This site poses a problem of mixed chemistry. One loop sets two acidic side chains beside a valine and a lysine, while the neighboring helices interleave hydrophobic residues with more positive charges. A binder has to cover the greasy patches without stripping water from charges it cannot pair.

The target is a bacterial metal-dependent transcriptional regulator, or possibly one domain of it: MTPKREDYLKLIFELGGDEVKVNNKQIVSGLDVSAASVSEMISKLVKEDLVEHSPYQGVQLTEKGLKKASTLIRKHRIWEVFLVEHLNYTWND

The starting binder is an antibody Fv: VH: EVQLVESGGGLVQPGGSLRLSCAASGFTSKAFSMSWVRQAPGKGPEWVANINGQGDETHYVDSVKGRFTISRDNAKNSLYLQMNSLRAEDTAVYYCARRDLRVRVYDYWGQGTLVTVSS VL: DIQMTQSPSSLSASVGDRVTVTCRASEFINFFLNWYQQKPGKAPKVLIYAASNLQSGVPSRFSGSGSGTDFTLTISSLQPEDFATYYCQQSLGRPATFGQGTKLEIK

Here is the predicted structure of the unmutated complex.
């Protein structure tokens, strides 16, 4: 039941991690895992050249990480994010 | 409603400079990445530069690196493109475009401002 | 860079026709492909995102399909306002890249 490196890559991608830095707190919340587990996994992903880590700012996907993450994303998950944003957009505007 | 209005285009000689502006309204600008996308006459659009919502991450197409600088002022809901060392091949209509980061699409575009680089 | 190749470069069609435009990516982009419509003197306007999702306000005669590297935009019954240039754009790789366009002209 422990999230795997693929789960981390998918989450980072879904948070826009090719254009923005994703901090550890966002990952802790998104995967419901400890900060220690996040730090350990980020270290592995950096070693594999799948993310770059900027101290105090977070992680961002490399070109290699982006390509790998993109193969893991399912279309209906994009629909779920879009629906939440669309509803918030129409309700809040 | 979402609106994007570009300004600052014009005729300039090679080697010259221009600063483009984009006034945004109808949305919280810091929540979105913004891009400059240009279109040369008779050609398809070409992405030029992107800046994230906070303004601290920027990316450029290789042909403009070191010459162009994208910036934003979120307090004024404005996006800028400083263009230096202009070349004839930079001639294009320049659009500012809002990027919806989650669905990864340019969902709103301004009407564009023409930059002509000619002797 | 991921190159996007559109086909055809132009076509002529009549009101009421079914029209199909294709787009091929030089490498796998999953479903991260958008379609835009551009009329003369205007900015591009998004029609389809994520290969097949219709943008709000776009008529249902527009549809998109495909995944991986091969994508199709279809207009089921062409209307006078649909004469424009259509661009595909991949939204996966850096930099974002567009096709050279397909110009749809009235016959």
């Amino acid at each position: 039941m422990t999230p795997k490196r693929e789960d981390y890559l998918k989450l980072i991608f879904e948070l826009g991690g090719d254009e923005v830095k994703v901090n550890n707190k966002q990952i802790v919340s998104g995967l419901d895992v400890s900060a220690a587990s996040v730090s350990e996994m980020i270290s592995k992903l950096v070693k594999e050249d799948l993310v770059e880590h900027s101290p105090y700012q977070g992680v961002q996907l490399t070109e290699k990480g982006l390509k790998k993450a993109s193969t893991l994303i399912r279309k209906h998950r994009i629909w779920e994010v879009f629906l939440v944003e669309h509803l918030n957009y129409t309700w809040n505007d | 409603e979402v609106q994007l209005v570009e300004s600052g285009g014009g005729l300039v000689q090679p080697g010259g400079s221009l600063r483009l502006s984009c006034a945004a309204s109808g949305f919280t600008s810091k929540a979105f990445s913004m891009s400059w996308v240009r279109q040369a006459p008779g050609k398809g659009p070409e992405w030029v530069a992107n800046i994230n919502g906070q303004g601290d991450e920027t990316h450029y197409v290789d042909s403009v690196k070191g010459r162009f600088t994208i910036s934003r002022d979120n307090a004024k809901n404005s996006l800028y493109l400083q263009m230096n060392s202009l070349r004839a091949e930079d001639t294009a209509v320049y659009y500012c475009a809002r990027r919806d980061l989650r669905v990864r699409v340019y969902d709103y575009w301004g009407q564009g401002t023409l930059v002509t680089v000619s002797s | 860079d991921i190159q996007m190749t559109q086909s055809p470069s132009s076509l002529s069609a009549s009101v009421g026709d079914r029209v199909t435009v294709t787009c091929r990516a030089s490498e796998f982009i999953n479903f991260f492909l958008n379609w835009y419509q551009q009329k003369p003197g205007k900015a591009p306007k998004v029609l389809i995102y994520a290969a097949s999702n219709l943008q709000s306000g776009v008529p249902s005669r527009f549809s998109g399909s495909g995944s991986g590297t091969d994508f199709t935009l279809t207009i089921s019954s062409l209307q006078p306002e649909d004469f424009a240039t259509y661009y595909c754009q991949q939204s996966l790789g850096r930099p974002a890249t567009f096709g050279q366009g397909t110009k749809l002209e009235i016959k």

All structures and binding effects here are computed, and none has been measured. Numbering runs sequentially along each chain. Binder residues are marked heavy or light, and unmarked residues belong to the target. Each step is compared with the working design, the best one so far.

## Step 1: Heavy 108

Problem: Heavy Y108, in CDR-H3, has no steady target contact. Is heavy Y108→T predicted to improve binding, or is it a liability?

Solution: Neither; it's neutral. Threonine makes no steady contact either, which probably explains the indifference. The starting design stays.

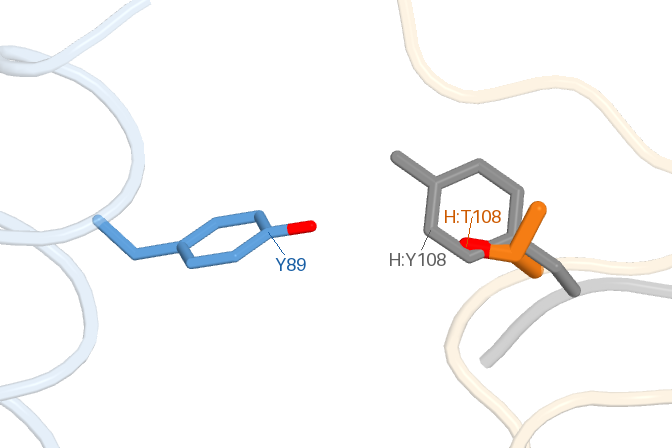
Heavy Y108→T is shown near Y89, with the old side chain gray, the new one orange and the target blue. Only one of the repeated predictions is pictured each time, with dashes for its possible hydrogen bonds; only those that persist from model to model count as bonds in the text.

## Step 2: Heavy 100 and 104, light 28

Problem: In CDR-H3, heavy D100 has no steady contact, while heavy R104 lies against F13 and forms a salt bridge with D18. Light F28, in CDR-L1, rests on T71. Does heavy D100→L + heavy R104→Y + light F28→Y send predicted binding up, down or flat?

Solution: Down, and the model cannot place the variant reliably. Losing the charge opposite D18 may matter, but no single replacement can be blamed. All are dropped.

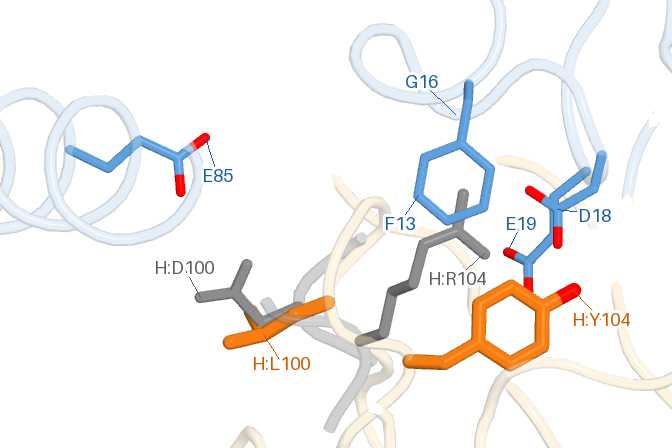
Heavy R104→Y and heavy D100→L are laid onto the earlier pose near F13, D18 and E19.

## Step 3: Heavy 57

Problem: Heavy E57, in CDR-H2, forms a salt bridge with K21. What is the expected effect of heavy E57→D?

Solution: Essentially none. The pose shifts and the shorter acid hydrogen-bonds to Q60, apparently an even trade. Glutamate stays.

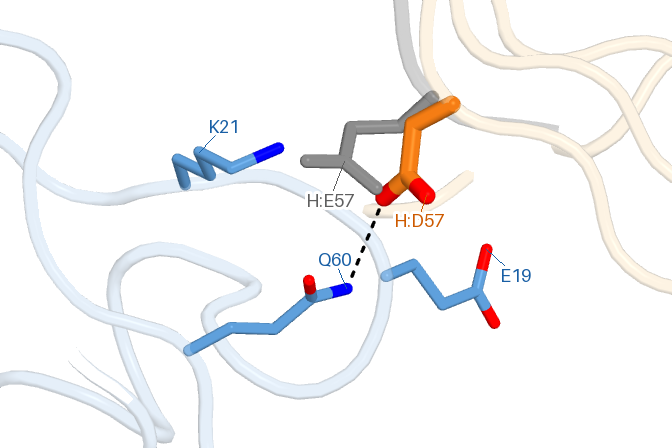
Heavy E57→D is shown with E19, K21 and Q60.

## Step 4: Light 50

Problem: Light A50, in CDR-L2, hydrogen-bonds to K75 through its backbone. True or false: light A50→I would cost some predicted binding.

Solution: False; binding is retained. Isoleucine keeps the bond and packs against K75 and I78, but heavy L101 loses G16, perhaps offsetting that. Alanine stays.

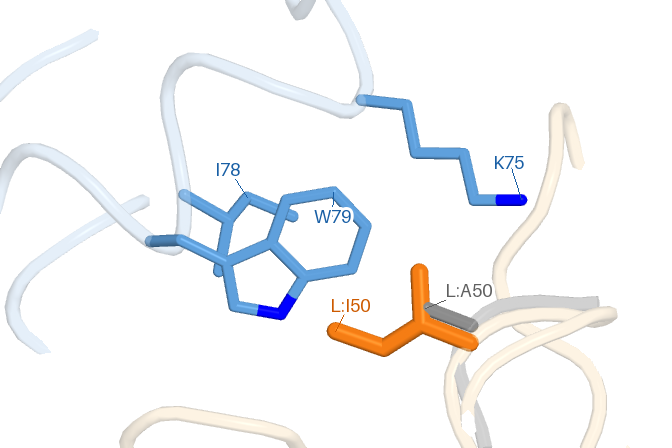
Light A50→I is shown with K75, I78 and W79.

## Step 5: Light 93

Problem: Light G93, in CDR-L3, has no steady contact. After light G93→F, how well is the antibody predicted to bind?

Solution: Better than before. The ring settles against L66 and K67, probably covering hydrophobic surface that glycine left open; a lysine's long carbon stem can serve for packing too. Light F93 joins the working design.

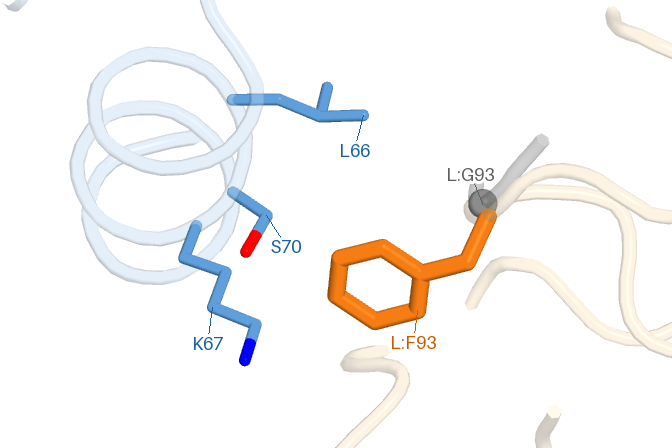
Light G93→F is shown with L66, K67 and S70.

## Step 6: Light 31

Problem: Light F31, in CDR-L1, lies against I73, R74, K75 and I78. Is light F31→I predicted to help, or is it a liability?

Solution: It's a liability, and no dependable pose emerges. Isoleucine is hydrophobic too, but probably cannot span this patch as a flat ring does. Phenylalanine stays.

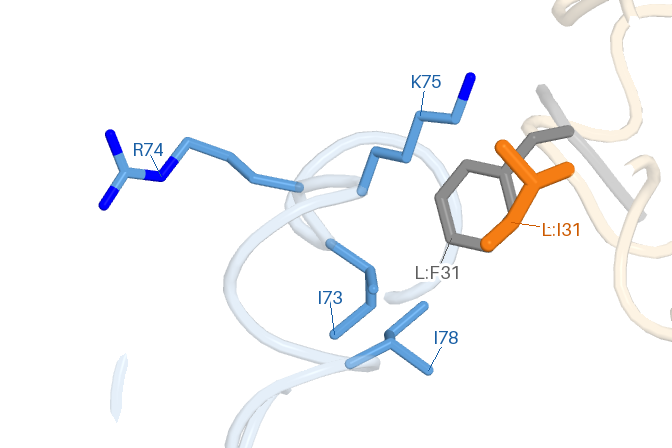
Light F31→I is shown with I73, R74, K75 and I78.

## Step 7: Heavy 55

Problem: Heavy G55, in CDR-H2, has no steady contact. Up, down or flat: where does heavy G55→D take predicted binding?

Solution: Up, by a lot. Aspartate forms a salt bridge with K21. Heavy N52 now packs against E19, and heavy Q54 meets V20 and hydrogen-bonds to the K21 backbone. The gain may therefore come from the whole loop seating better. Heavy D55 is carried forward.

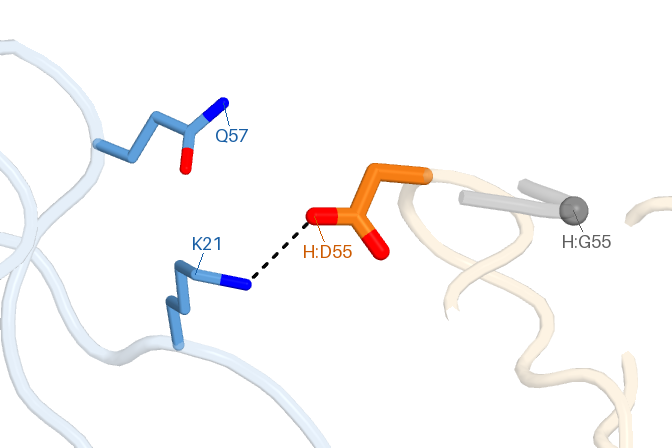
Heavy G55→D is shown near K21 and Q57, with the old binder laid onto the new pose.

## Step 8: Heavy 55 again

Problem: Heavy D55 pairs with K21. What should we expect from heavy D55→L?

Solution: No real change in predicted binding. Leucine packs against K21 and Q57 instead. This suggests that what counts is a side chain reaching K21, with or without a charge. Aspartate stays.

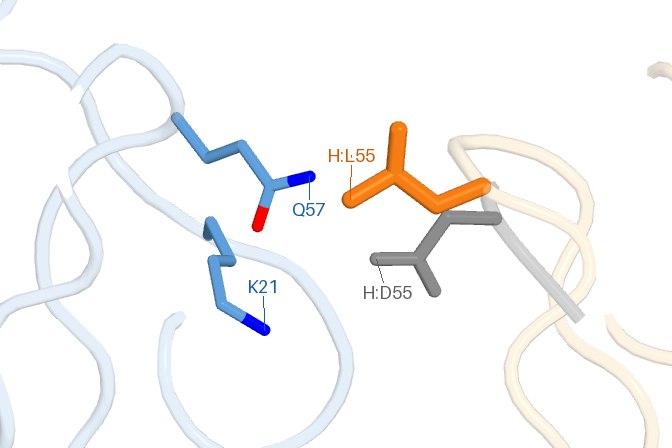
Heavy D55→L is shown with K21 and Q57.

## Step 9: Heavy 103

Problem: Heavy V103, in CDR-H3, currently touches W79. True or false: heavy V103→L would weaken predicted binding.

Solution: False; binding holds. Leucine has no steady contact, and heavy R104 loses a hydrogen bond to the F13 backbone, so both interactions seem dispensable. Valine stays.

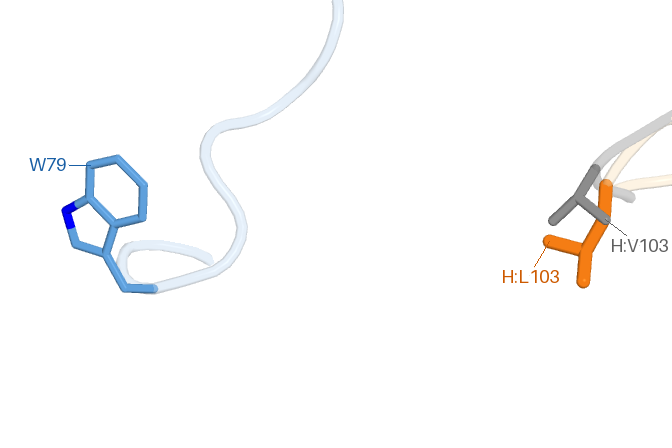
Heavy V103→L is shown with W79.

## Step 10: Heavy 50

Problem: Heavy N50, in CDR-H2, hydrogen-bonds to E19. How well is the antibody predicted to bind after heavy N50→K?

Solution: Far less well. Lysine forms a salt bridge with E19, and heavy R99 gains packing there, but heavy S33 and heavy N52 lose E19 contacts and heavy Q54 loses V20. The long side chain probably disrupts a closely fitted network. Asparagine stays.

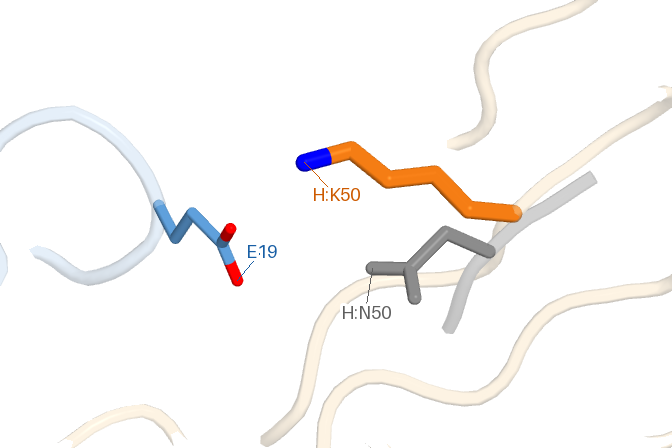
Heavy N50→K is shown with E19.

## Step 11: Light 52

Problem: Light S52, in CDR-L2, hydrogen-bonds to K75. Is light S52→N a predicted improvement or a liability?

Solution: Neither. Asparagine makes the same bond, so either small polar residue appears to serve. Serine stays.

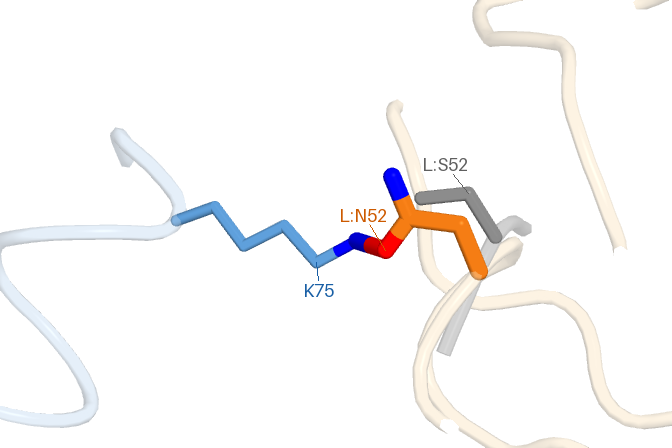
Light S52→N is shown with K75.

## Step 12: Heavy 29, light 31 and 93

Problem: Heavy S29, in CDR-H1, has no steady contact. Light F31 covers I73, R74, K75 and I78, and light F93 covers L66 and K67. With heavy S29→F + light F31→I + light F93→Y, is predicted binding up, down or flat?

Solution: Down. Heavy F29 finds no steady partner, light I31 only grazes R74, and light Y93 keeps just L66. The pose shifts, bringing heavy E57 to Q60 but breaking the bridge between heavy D55 and K21. Step 6 makes light I31 a suspect, though the others may contribute. None is kept.

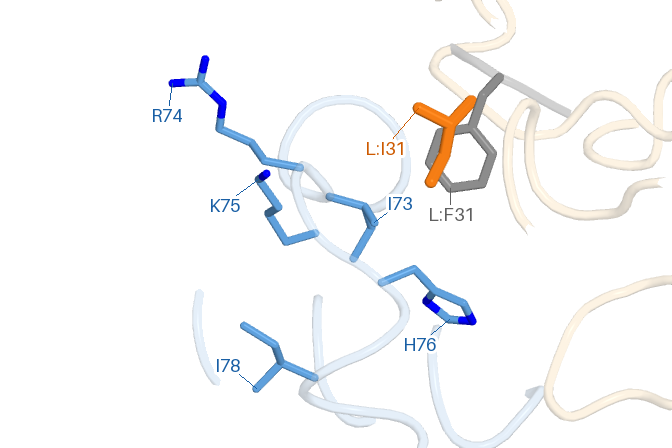
Light F31→I is shown with I73, R74, K75, H76 and I78.

## Step 13: Heavy 52

Problem: Heavy N52, in CDR-H2, packs against E19 and hydrogen-bonds to its backbone. What is the expected effect of heavy N52→K?

Solution: Much weaker predicted binding. Lysine keeps both contacts, but heavy N50 loses its bond to E19, and heavy Q54 and heavy E57 lose contacts with K21. Extra length and charge probably unsettle the neighbors. Asparagine stays.

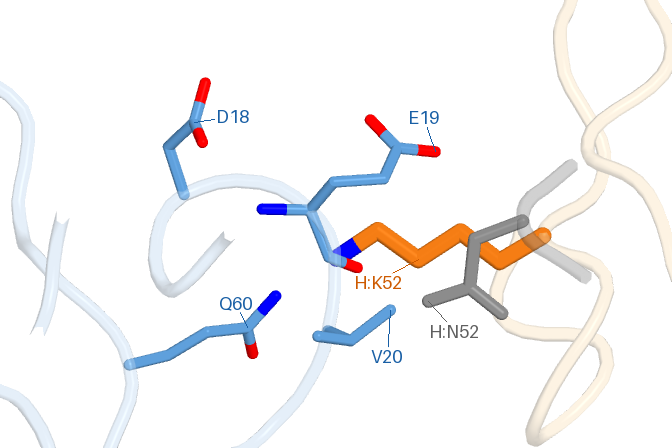
Heavy N52→K is shown with D18, E19, V20 and Q60.

## Step 14: Heavy 50 again

Problem: Heavy N50 still hydrogen-bonds to E19. True or false: heavy N50→T would cost predicted binding.

Solution: True. Threonine hardly reaches E19, heavy N52 loses its packing there, and light R94 loses a salt bridge to it. With lysine apparently too long and threonine too short, asparagine seems the fitting size, and it stays.

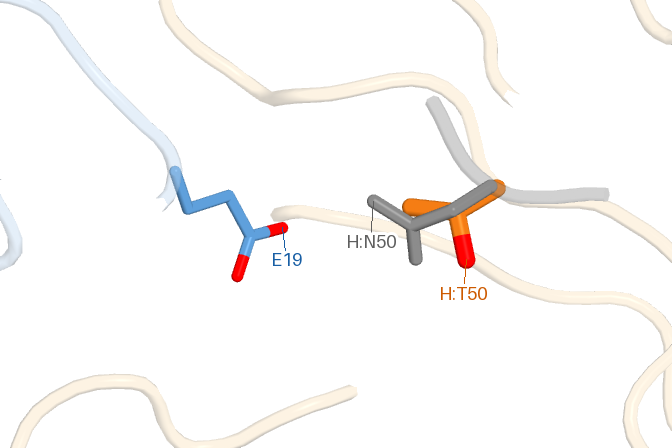
Heavy N50→T is shown with E19.

## Step 15: Heavy 102

Problem: Heavy R102, in CDR-H3, now rests on F82. After heavy R102→N, how well should the antibody bind?

Solution: Less well, the model predicts. The pose shifts and asparagine meets L83 instead. A short polar side chain may be a poor cover for this largely hydrophobic surface. The replacement is dropped.

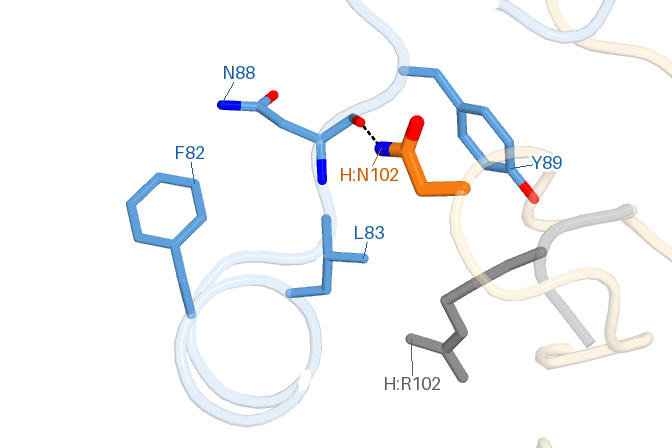
Heavy R102→N is shown with F82, L83, N88 and Y89.

## Step 16: Heavy 102, light 33 and 96

Problem: Heavy R102 rests on F82, while light L33 (CDR-L1) and light A96 (CDR-L3) have no steady contacts. Is heavy R102→L + light L33→V + light A96→Y predicted to help or hurt?

Solution: It helps. Heavy L102 packs against H86, light Y96 brushes E19, and light V33 has no steady contact. Heavy E57 gains a hydrogen bond to Q60, while light R94 loses its bridge to E19. Leucine may suit this surface, but the credit belongs to the set, and all three enter the working design.

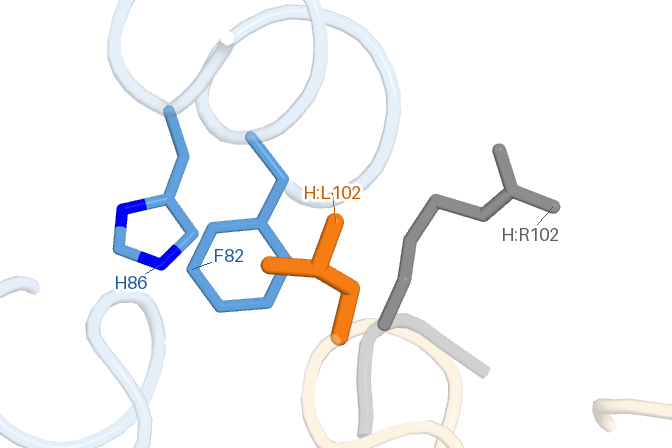
Heavy R102→L is shown with F82 and H86.

## Step 17: Heavy 54

Problem: Heavy Q54, in CDR-H2, packs against V20 and K21 and hydrogen-bonds to the K21 backbone. Does heavy Q54→Y move predicted binding up, down or flat?

Solution: Down. Tyrosine keeps only V20, probably because its rigid ring cannot put a polar group where glutamine's amide sat. Glutamine stays.

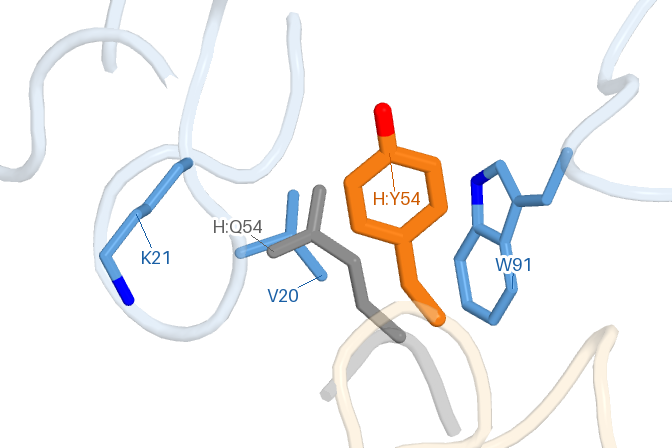
Heavy Q54→Y is shown with V20, K21 and W91.

## Step 18: Heavy 99, 101 and 102

Problem: In CDR-H3, heavy R99 forms a salt bridge with E19, heavy L101 touches V20, and heavy L102 touches H86. What is the expected effect of heavy R99→L + heavy L101→V + heavy L102→R?

Solution: Far weaker predicted binding. Heavy L99 lies against E19 without pairing its charge, heavy V101 meets G16 and E19, and heavy R102 just skims E14. Some contacts form nearby, but heavy N52 and heavy Q54 both lose V20. The lost bridge is a plausible cause, though it is not isolated. All three are dropped.

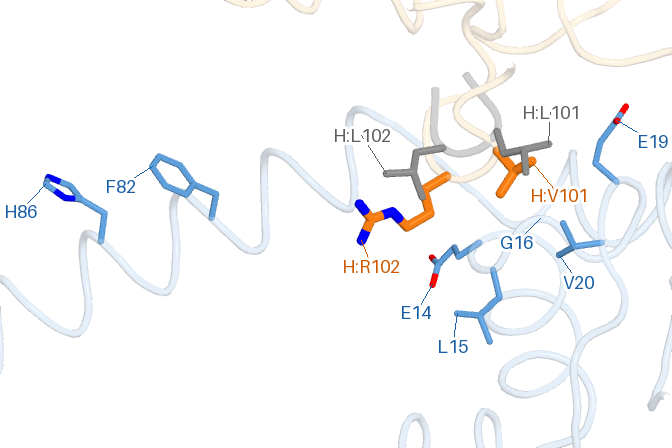
Heavy L102→R and heavy L101→V are shown with E14, G16, E19, V20, F82 and H86.

## What this target wants

The best design comes from step 16 and carries heavy G55→D + heavy R102→L + light L33→V + light G93→F + light A96→Y. Its interface is modelled with confidence, and it is predicted to bind far better than the start.

Its sequence: VH: EVQLVESGGGLVQPGGSLRLSCAASGFTSKAFSMSWVRQAPGKGPEWVANINGQDDETHYVDSVKGRFTISRDNAKNSLYLQMNSLRAEDTAVYYCARRDLLVRVYDYWGQGTLVTVSS VL: DIQMTQSPSSLSASVGDRVTVTCRASEFINFFVNWYQQKPGKAPKVLIYAASNLQSGVPSRFSGSGSGTDFTLTISSLQPEDFATYYCQQSLFRPYTFGQGTKLEIK

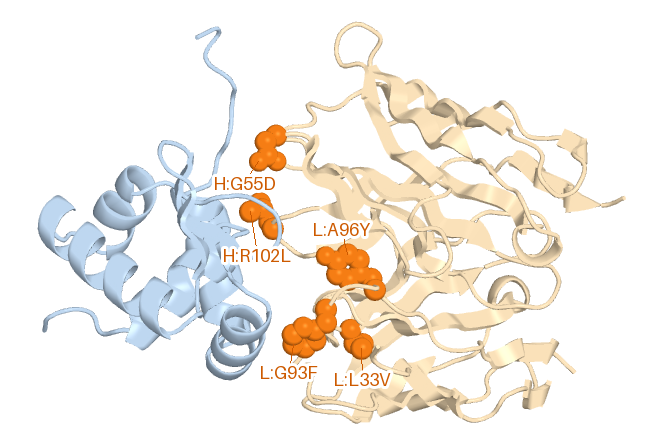
The final complex is shown with the target pale blue, the binder pale orange and the changed side chains as orange spheres.

Around E19, the predictions favor a fitted polar network: asparagines at heavy 50 and 52, alongside heavy S33 and heavy R99. Next door they favor glutamine at heavy 54 and a side chain at heavy 55 that reaches K21, either aspartate or leucine.

On the helices, they favor phenylalanine at light 31, over I73, R74 and K75, and at light 93, over L66 and K67. Heavy L102 against H86, and heavy R104 against F13 and D18, are supported only by combined replacements. Heavy 57, 103 and 108 and light 50 and 52 tolerate the alternatives tried.

The predictions argue against lysine at heavy 50 or 52, despite the nearby acid, and against threonine at heavy 50, tyrosine at heavy 54, asparagine at heavy 102 and isoleucine at light 31. Overall, they favor reaching uncovered surface while leaving the hydrogen bonds around E19 intact.